A phenylalanine on one of the target's helices presents its aromatic ring to the binder, amid a mix of nonpolar and charged side chains. The target is a nucleotide kinase from Caudoviricetes, and the binder is a 69-residue minibinder.

Target sequence: MDTKQFLEGQAKIEDERLQNLKESIIDTSIKLMNTPNIDFKNQSVYLNKLGEDIFILEHEYGKETEITIPDHYSGAVDVISFIEKNSEYSDFNACLIFNIIKYTTRLGRKDEEVKEISKIKNYYLRLKNHIVVGNSLG

Starting binder: QFTIEELKEKAIKLLAYSLSKDGISEKLLEEVIKKLKKIFESGFYEPMLIDFIDDYADDDDEEIKKILQ

Every structure and every shift in binding here comes from computation, not experiment. Each variant is made from, and compared with, the parent, meaning the best binder so far.

Is K21->R/F52->Q predicted to favour binding or disfavour it? It disfavours it. In the parent, K21 lies near the target's like-charged R109, while F52 rests against target K102 and shares a backbone hydrogen bond with it. The variant cannot be placed reliably, so neither mutation can be singled out.

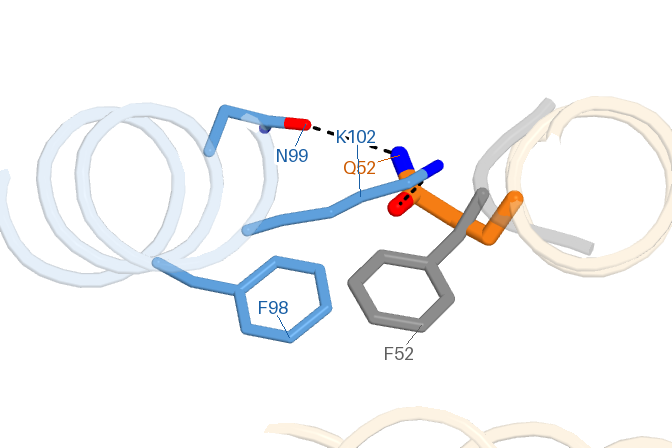
F52->Q beside target F98, N99 and K102, with the old side chain gray, the new one orange and target residues blue. Dashes in these pictures mark polar contacts in a single prediction; only those that persist from model to model count as bonds in the text.

True or false: E31->M/D59->N would outperform the parent in predicted binding. False, it would fall far short. The parent's E31 touches target I30, and its D59 forms a salt bridge with target R106. Losing that charge pair may matter, but the variant has no dependable pose in which to check.

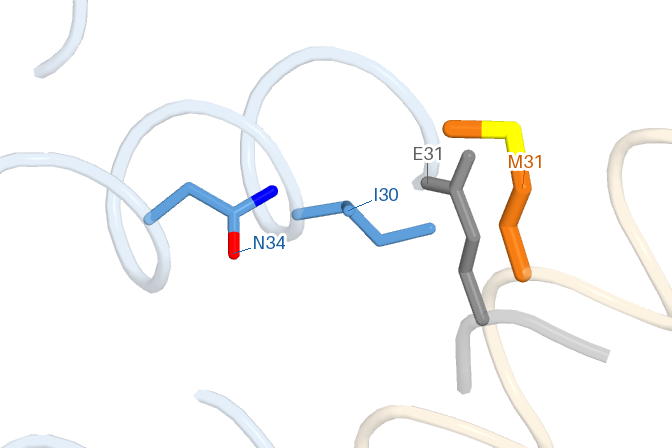
E31->M with target I30 and N34.

Does M48->F do anything to modelled binding? Yes, it strengthens it greatly, and this variant becomes the parent. In binder helix 3, methionine touches target I80, I83 and C95, whereas phenylalanine keeps only C95, so local contacts do not explain the gain. Farther off, binder G23 and S25 acquire backbone hydrogen bonds to target Q19 and E23, suggesting that the rigid ring seats the whole binder differently.

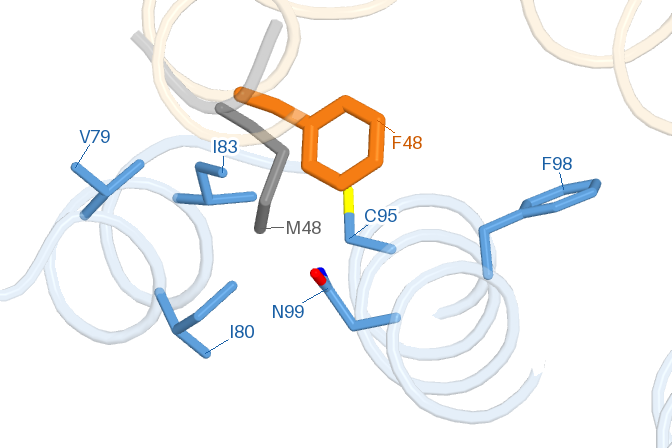
M48->F among target V79, I80, I83, C95, F98 and N99.

For predicted binding, is L28->N an upgrade or a downgrade? A steep downgrade. This leucine in binder helix 2 lies against target E23, I26 and D27. Asparagine hydrogen-bonds to D27 and touches I30, but binder G23 and S25 lose their backbone bonds. A polar amide seems a poor substitute for the leucine's packing.

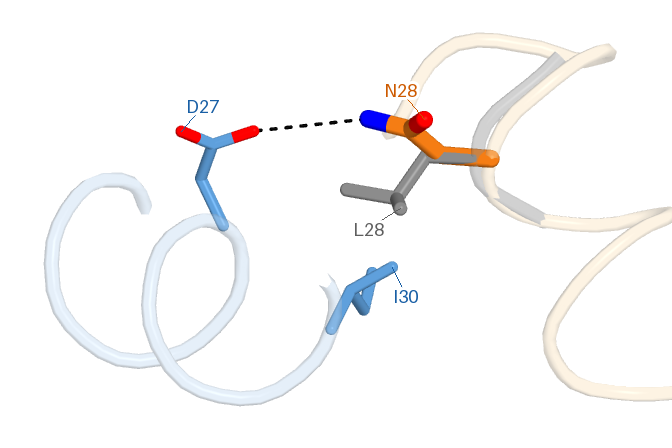
L28->N near target D27 and I30, with the old binder laid onto the new pose.

What happens to computed affinity when K35->E/D51->N is introduced? It holds about steady, and the parent stays. Despite the reversed charge, binder position 35 in helix 2 still touches target M33 and hydrogen-bonds to N34. Binder N51 picks up a contact with target V79, to no evident net benefit.

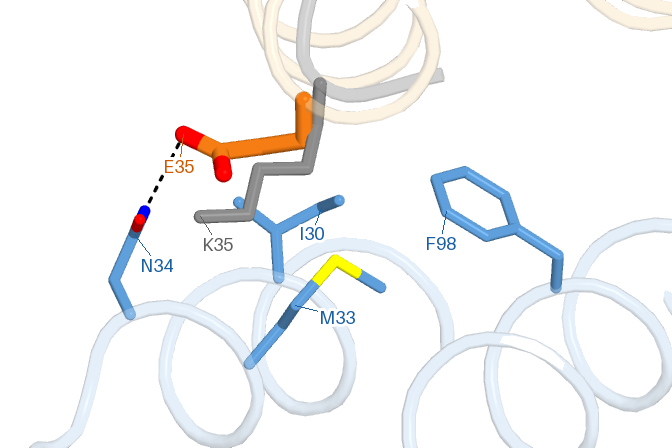
K35->E with target I30, M33, N34 and F98.

Is L36->M/F44->S expected to favour binding or disfavour it? It favours it, and both mutations join F48 in the new parent. Methionine in helix 2 keeps the leucine's contact with target F98, while serine in the following loop gives up target C95. The neighbouring binder Y45 now hydrogen-bonds to target D91, although the salt bridge to target R106 is lost. Neither mutation is tested alone, so the credit cannot be divided.

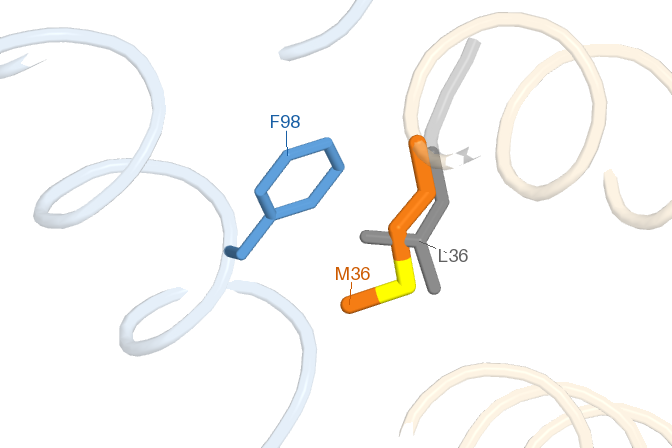
L36->M beside target F98.

True or false: L28->A/K35->L would beat the parent in modelled binding. False, it would do far worse. Alanine loses the leucine's hold on target E23, I26 and D27, and binder S25 loses its bonds to E23. Binder L35 still touches target M33 but cannot hydrogen-bond to N34 through its side chain. The earlier L28->N result points toward position 28, without proving it.

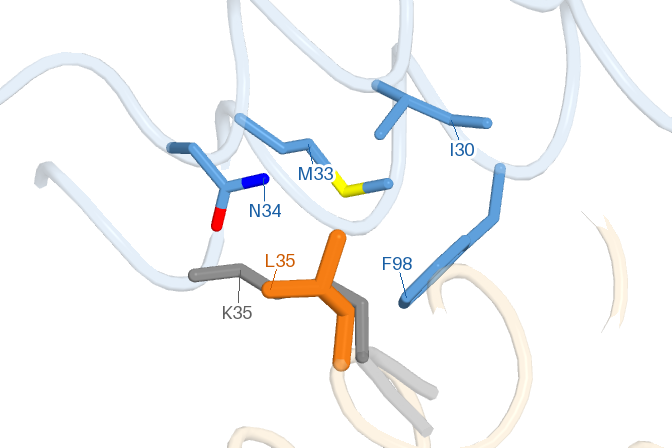
K35->L with target I30, M33, N34 and F98.

Does Y45->L do anything to predicted binding? Not really, so the parent keeps its tyrosine. That loop residue hydrogen-bonds to target D91 and leans on D91 and C95, while leucine only grazes target S87 and C95. The bond appears dispensable, or is offset by a new contact between binder D51 and target V79.

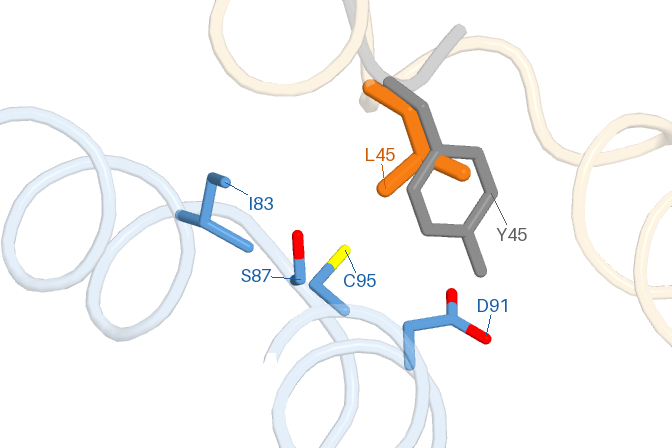
Y45->L near target I83, S87, D91 and C95.

For computed binding, is G23->T/F48->A an upgrade or a downgrade? A severe downgrade. The parent's loop glycine makes a backbone hydrogen bond to target Q19, and its F48 now meets target C95 and F98. No trustworthy pose emerges for the variant. Removing the ring and restricting the loop could each contribute.

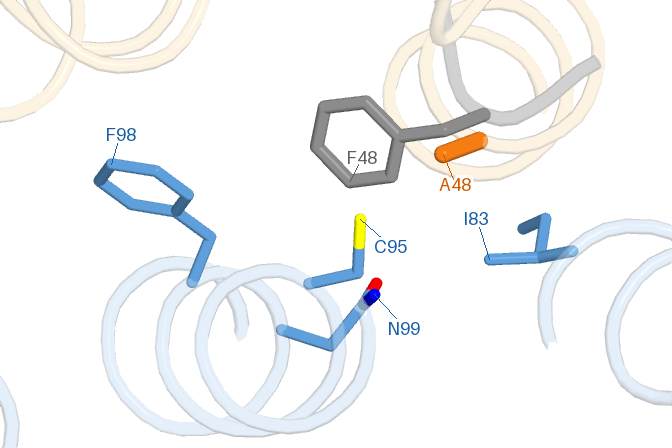
F48->A with target I83, C95, F98 and N99.

What happens to predicted affinity with G23->S/S25->Y? It falls sharply. Tyrosine spreads over target K22, E23 and I26 but forfeits both backbone and side-chain hydrogen bonding to E23. Binder position 23 lets go of target Q19, and binder D22 loses its salt bridge to target K22. Added bulk apparently cannot replace this loop's polar network.

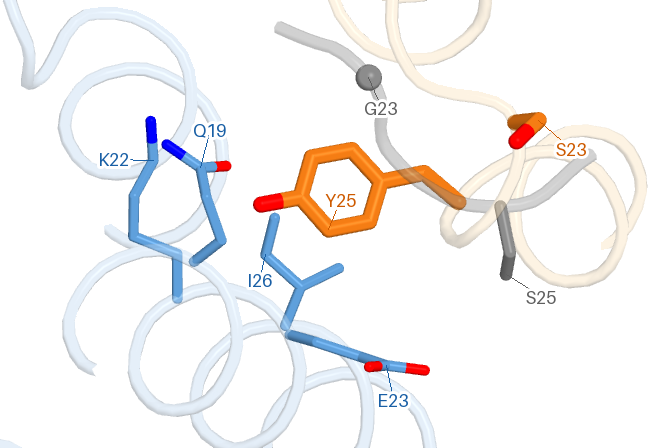
G23->S/S25->Y beside target Q19, K22, E23 and I26.

Is F48->V/F52->T predicted to favour binding or disfavour it? It strongly disfavours it. Both rings in the parent's helix 3 press on target F98. Valine still reaches F98 but trades target C95 for I83, while threonine leaves F98 and hydrogen-bonds to target K102. Small, beta-branched residues probably fill this surface less well, and they generally suit helices less.

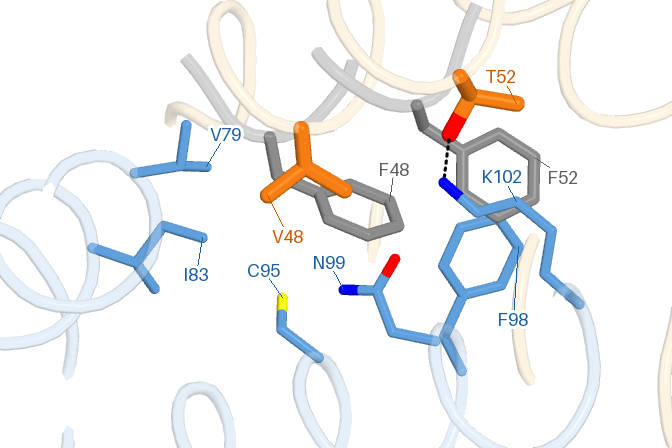
F48->V/F52->T among target V79, I83, C95, F98, N99 and K102.

True or false: L28->E would outperform the parent in computed binding. False, it would underperform. Where leucine packs against target E23, I26 and D27, glutamate touches I30 and puts a negative charge near D27. Repulsion is a plausible cost, and binder G23 and S25 again lose their backbone bonds.

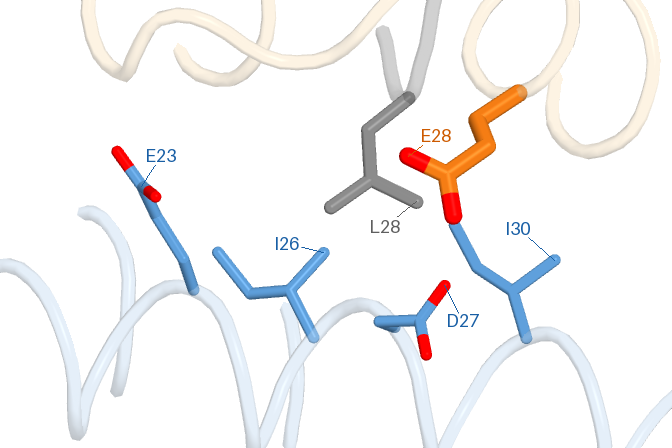
L28->E with target E23, I26, D27 and I30.

Does K21->E/P47->I change modelled binding at all? Not really, and neither mutation is kept. Glutamate ends the like-charge encounter with target R109 but finds no steady partner. Isoleucine in helix 3 retains the proline's contacts with target F82 and I83 and adds N86, so an extra contact need not bring an improvement.

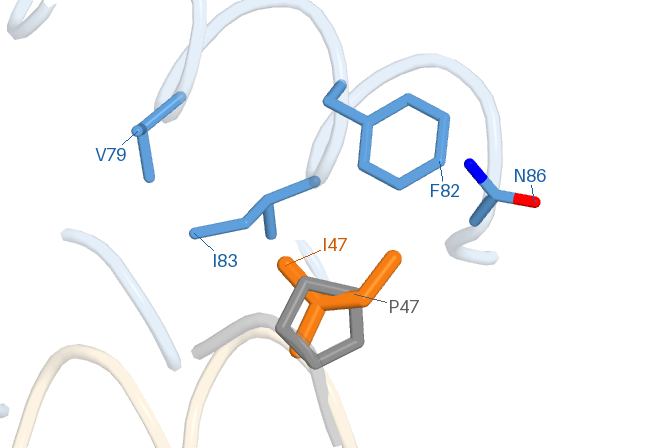
P47->I near target V79, F82, I83 and N86.

For expected binding, is K35->F/F52->Y an upgrade or a downgrade? A large downgrade. Phenylalanine exchanges the hydrogen bond to target N34 for added packing against A94, I97 and F98, while tyrosine preserves the contacts of binder F52. Little here explains the drop, although the distant backbone bonds from binder G23 and S25 disappear, hinting that extra bulk shifts the binder.

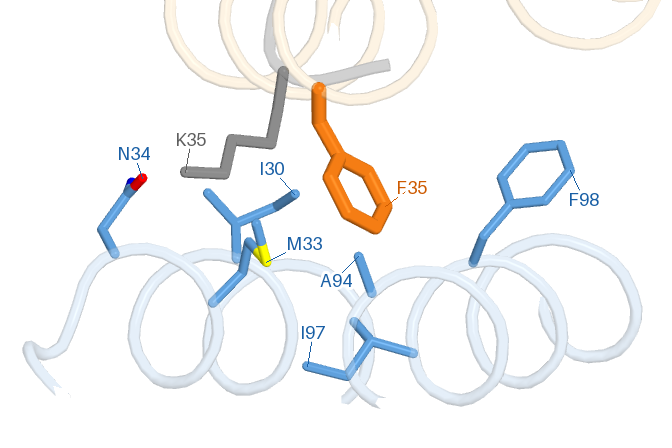
K35->F among target I30, M33, N34, A94, I97 and F98.

What happens to computed affinity when K35->A is introduced? It stays about level, and the parent is unchanged. Alanine loses the lysine's bond to target N34 and only brushes I30, M33 and F98. The lysine thus seems to contribute little, so its removal alone is unlikely to explain the earlier losses in paired mutations.

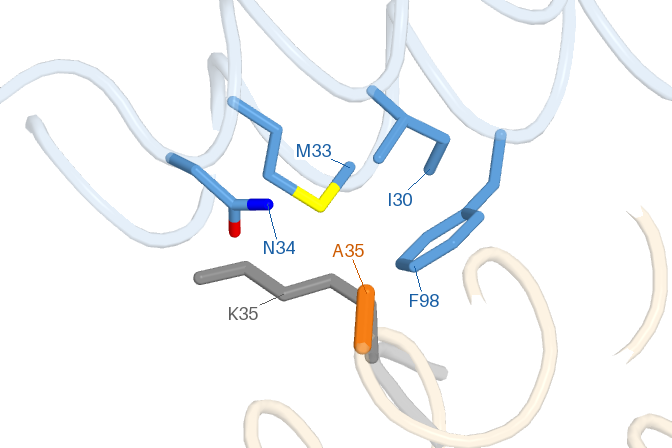
K35->A with target I30, M33, N34 and F98.

Is D60->E predicted to favour binding or disfavour it? Neither, it seems, and it is not carried forward. This binder loop position makes no lasting contact with the target as either acid, and its charge is unchanged.

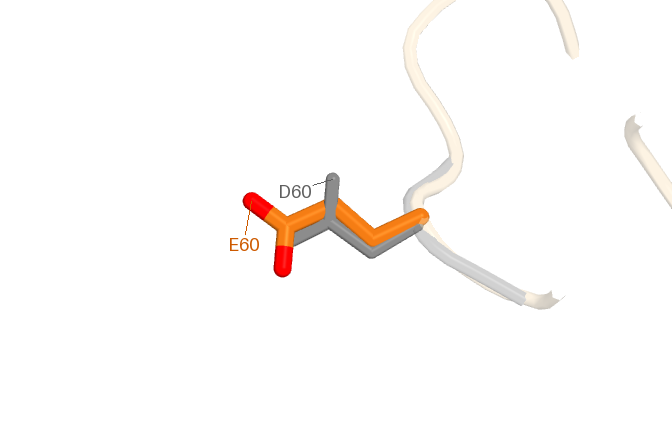
D60->E, with no target residue close enough to draw.

True or false: G23->N/D59->A would surpass the parent in predicted binding. False, it would trail by a wide margin. Asparagine merely grazes target Q19, where glycine makes a backbone bond, and binder S25 loses its backbone bond to target E23. Since this parent's D59 scarcely reaches target R106, losing the glycine is the likelier cause, though it is not isolated.

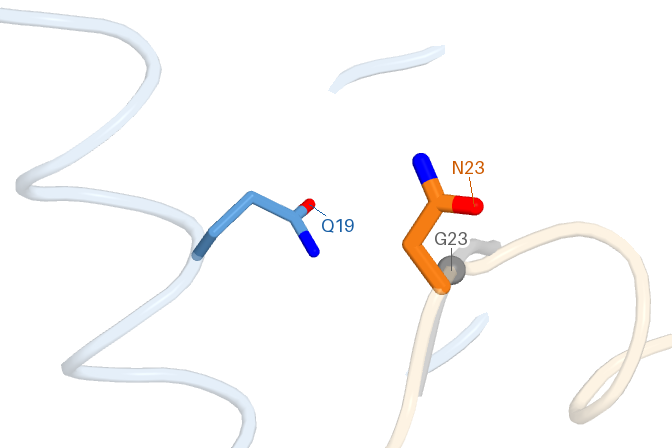
G23->N beside target Q19.

Does L28->F do anything to modelled binding? Yes, it weakens it greatly. The ring touches target D27 and I30 but abandons E23 and I26, and the hydrogen bonds from binder G23 and S25 vanish. Being nonpolar is apparently not enough here, as shape also seems to count.

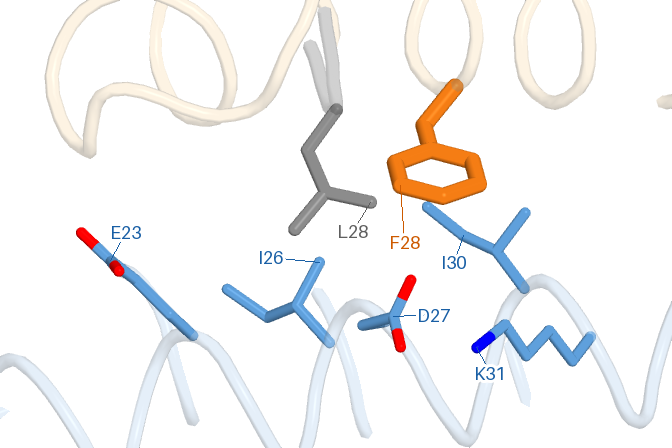
L28->F with target E23, I26, D27, I30 and K31.

For predicted binding, is L15->R an upgrade or a downgrade? A major downgrade. The leucine in binder helix 1 rests on target K102, so arginine could bring positive charges together. That remains an inference, because the variant's placement is too uncertain to inspect.

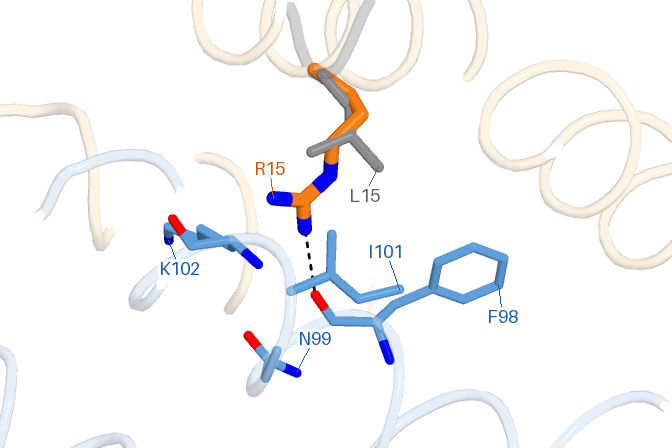
L15->R near target F98, N99, I101 and K102.

The best design overall carries L36->M/F44->S/M48->F. It is predicted to bind far better than the starting binder, with a confidently modelled interface.

Final binder: QFTIEELKEKAIKLLAYSLSKDGISEKLLEEVIKKMKKIFESGSYEPFLIDFIDDYADDDDEEIKKILQ

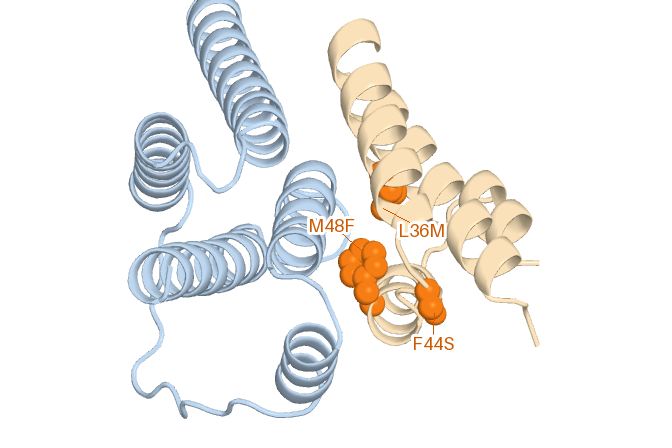
The whole final complex, with the target pale blue, the binder pale orange and side chains that differ from the start as orange spheres.

The predictions favour a binder that surrounds target F98 with nonpolar side chains, here M36, I39, F48 and F52. Phenylalanine at binder position 48 has the clearest support, while M36 and S44 are supported only as a pair. They also favour leucine at position 28, against target E23, I26 and D27, and a loop in which binder D22, G23 and S25 make polar links to target Q19, K22 and E23. Around target K102, the preferred design places nonpolar L15 and F52 together with a salt-bridging D55, though that aspartate is never varied.

The changes to avoid, by these predictions, are polar, charged or aromatic replacements for binder L28 and arginine at position 15. Variants that replace G23 or F52, or shrink F48, also fare poorly, although each carries a second mutation. Binder positions 45, 47, 51 and 60 appear to tolerate the substitutions tried, and position 35 accepts alanine or glutamate, so these offer more freedom than the aromatic core, L28 and the hydrogen-bonding loop.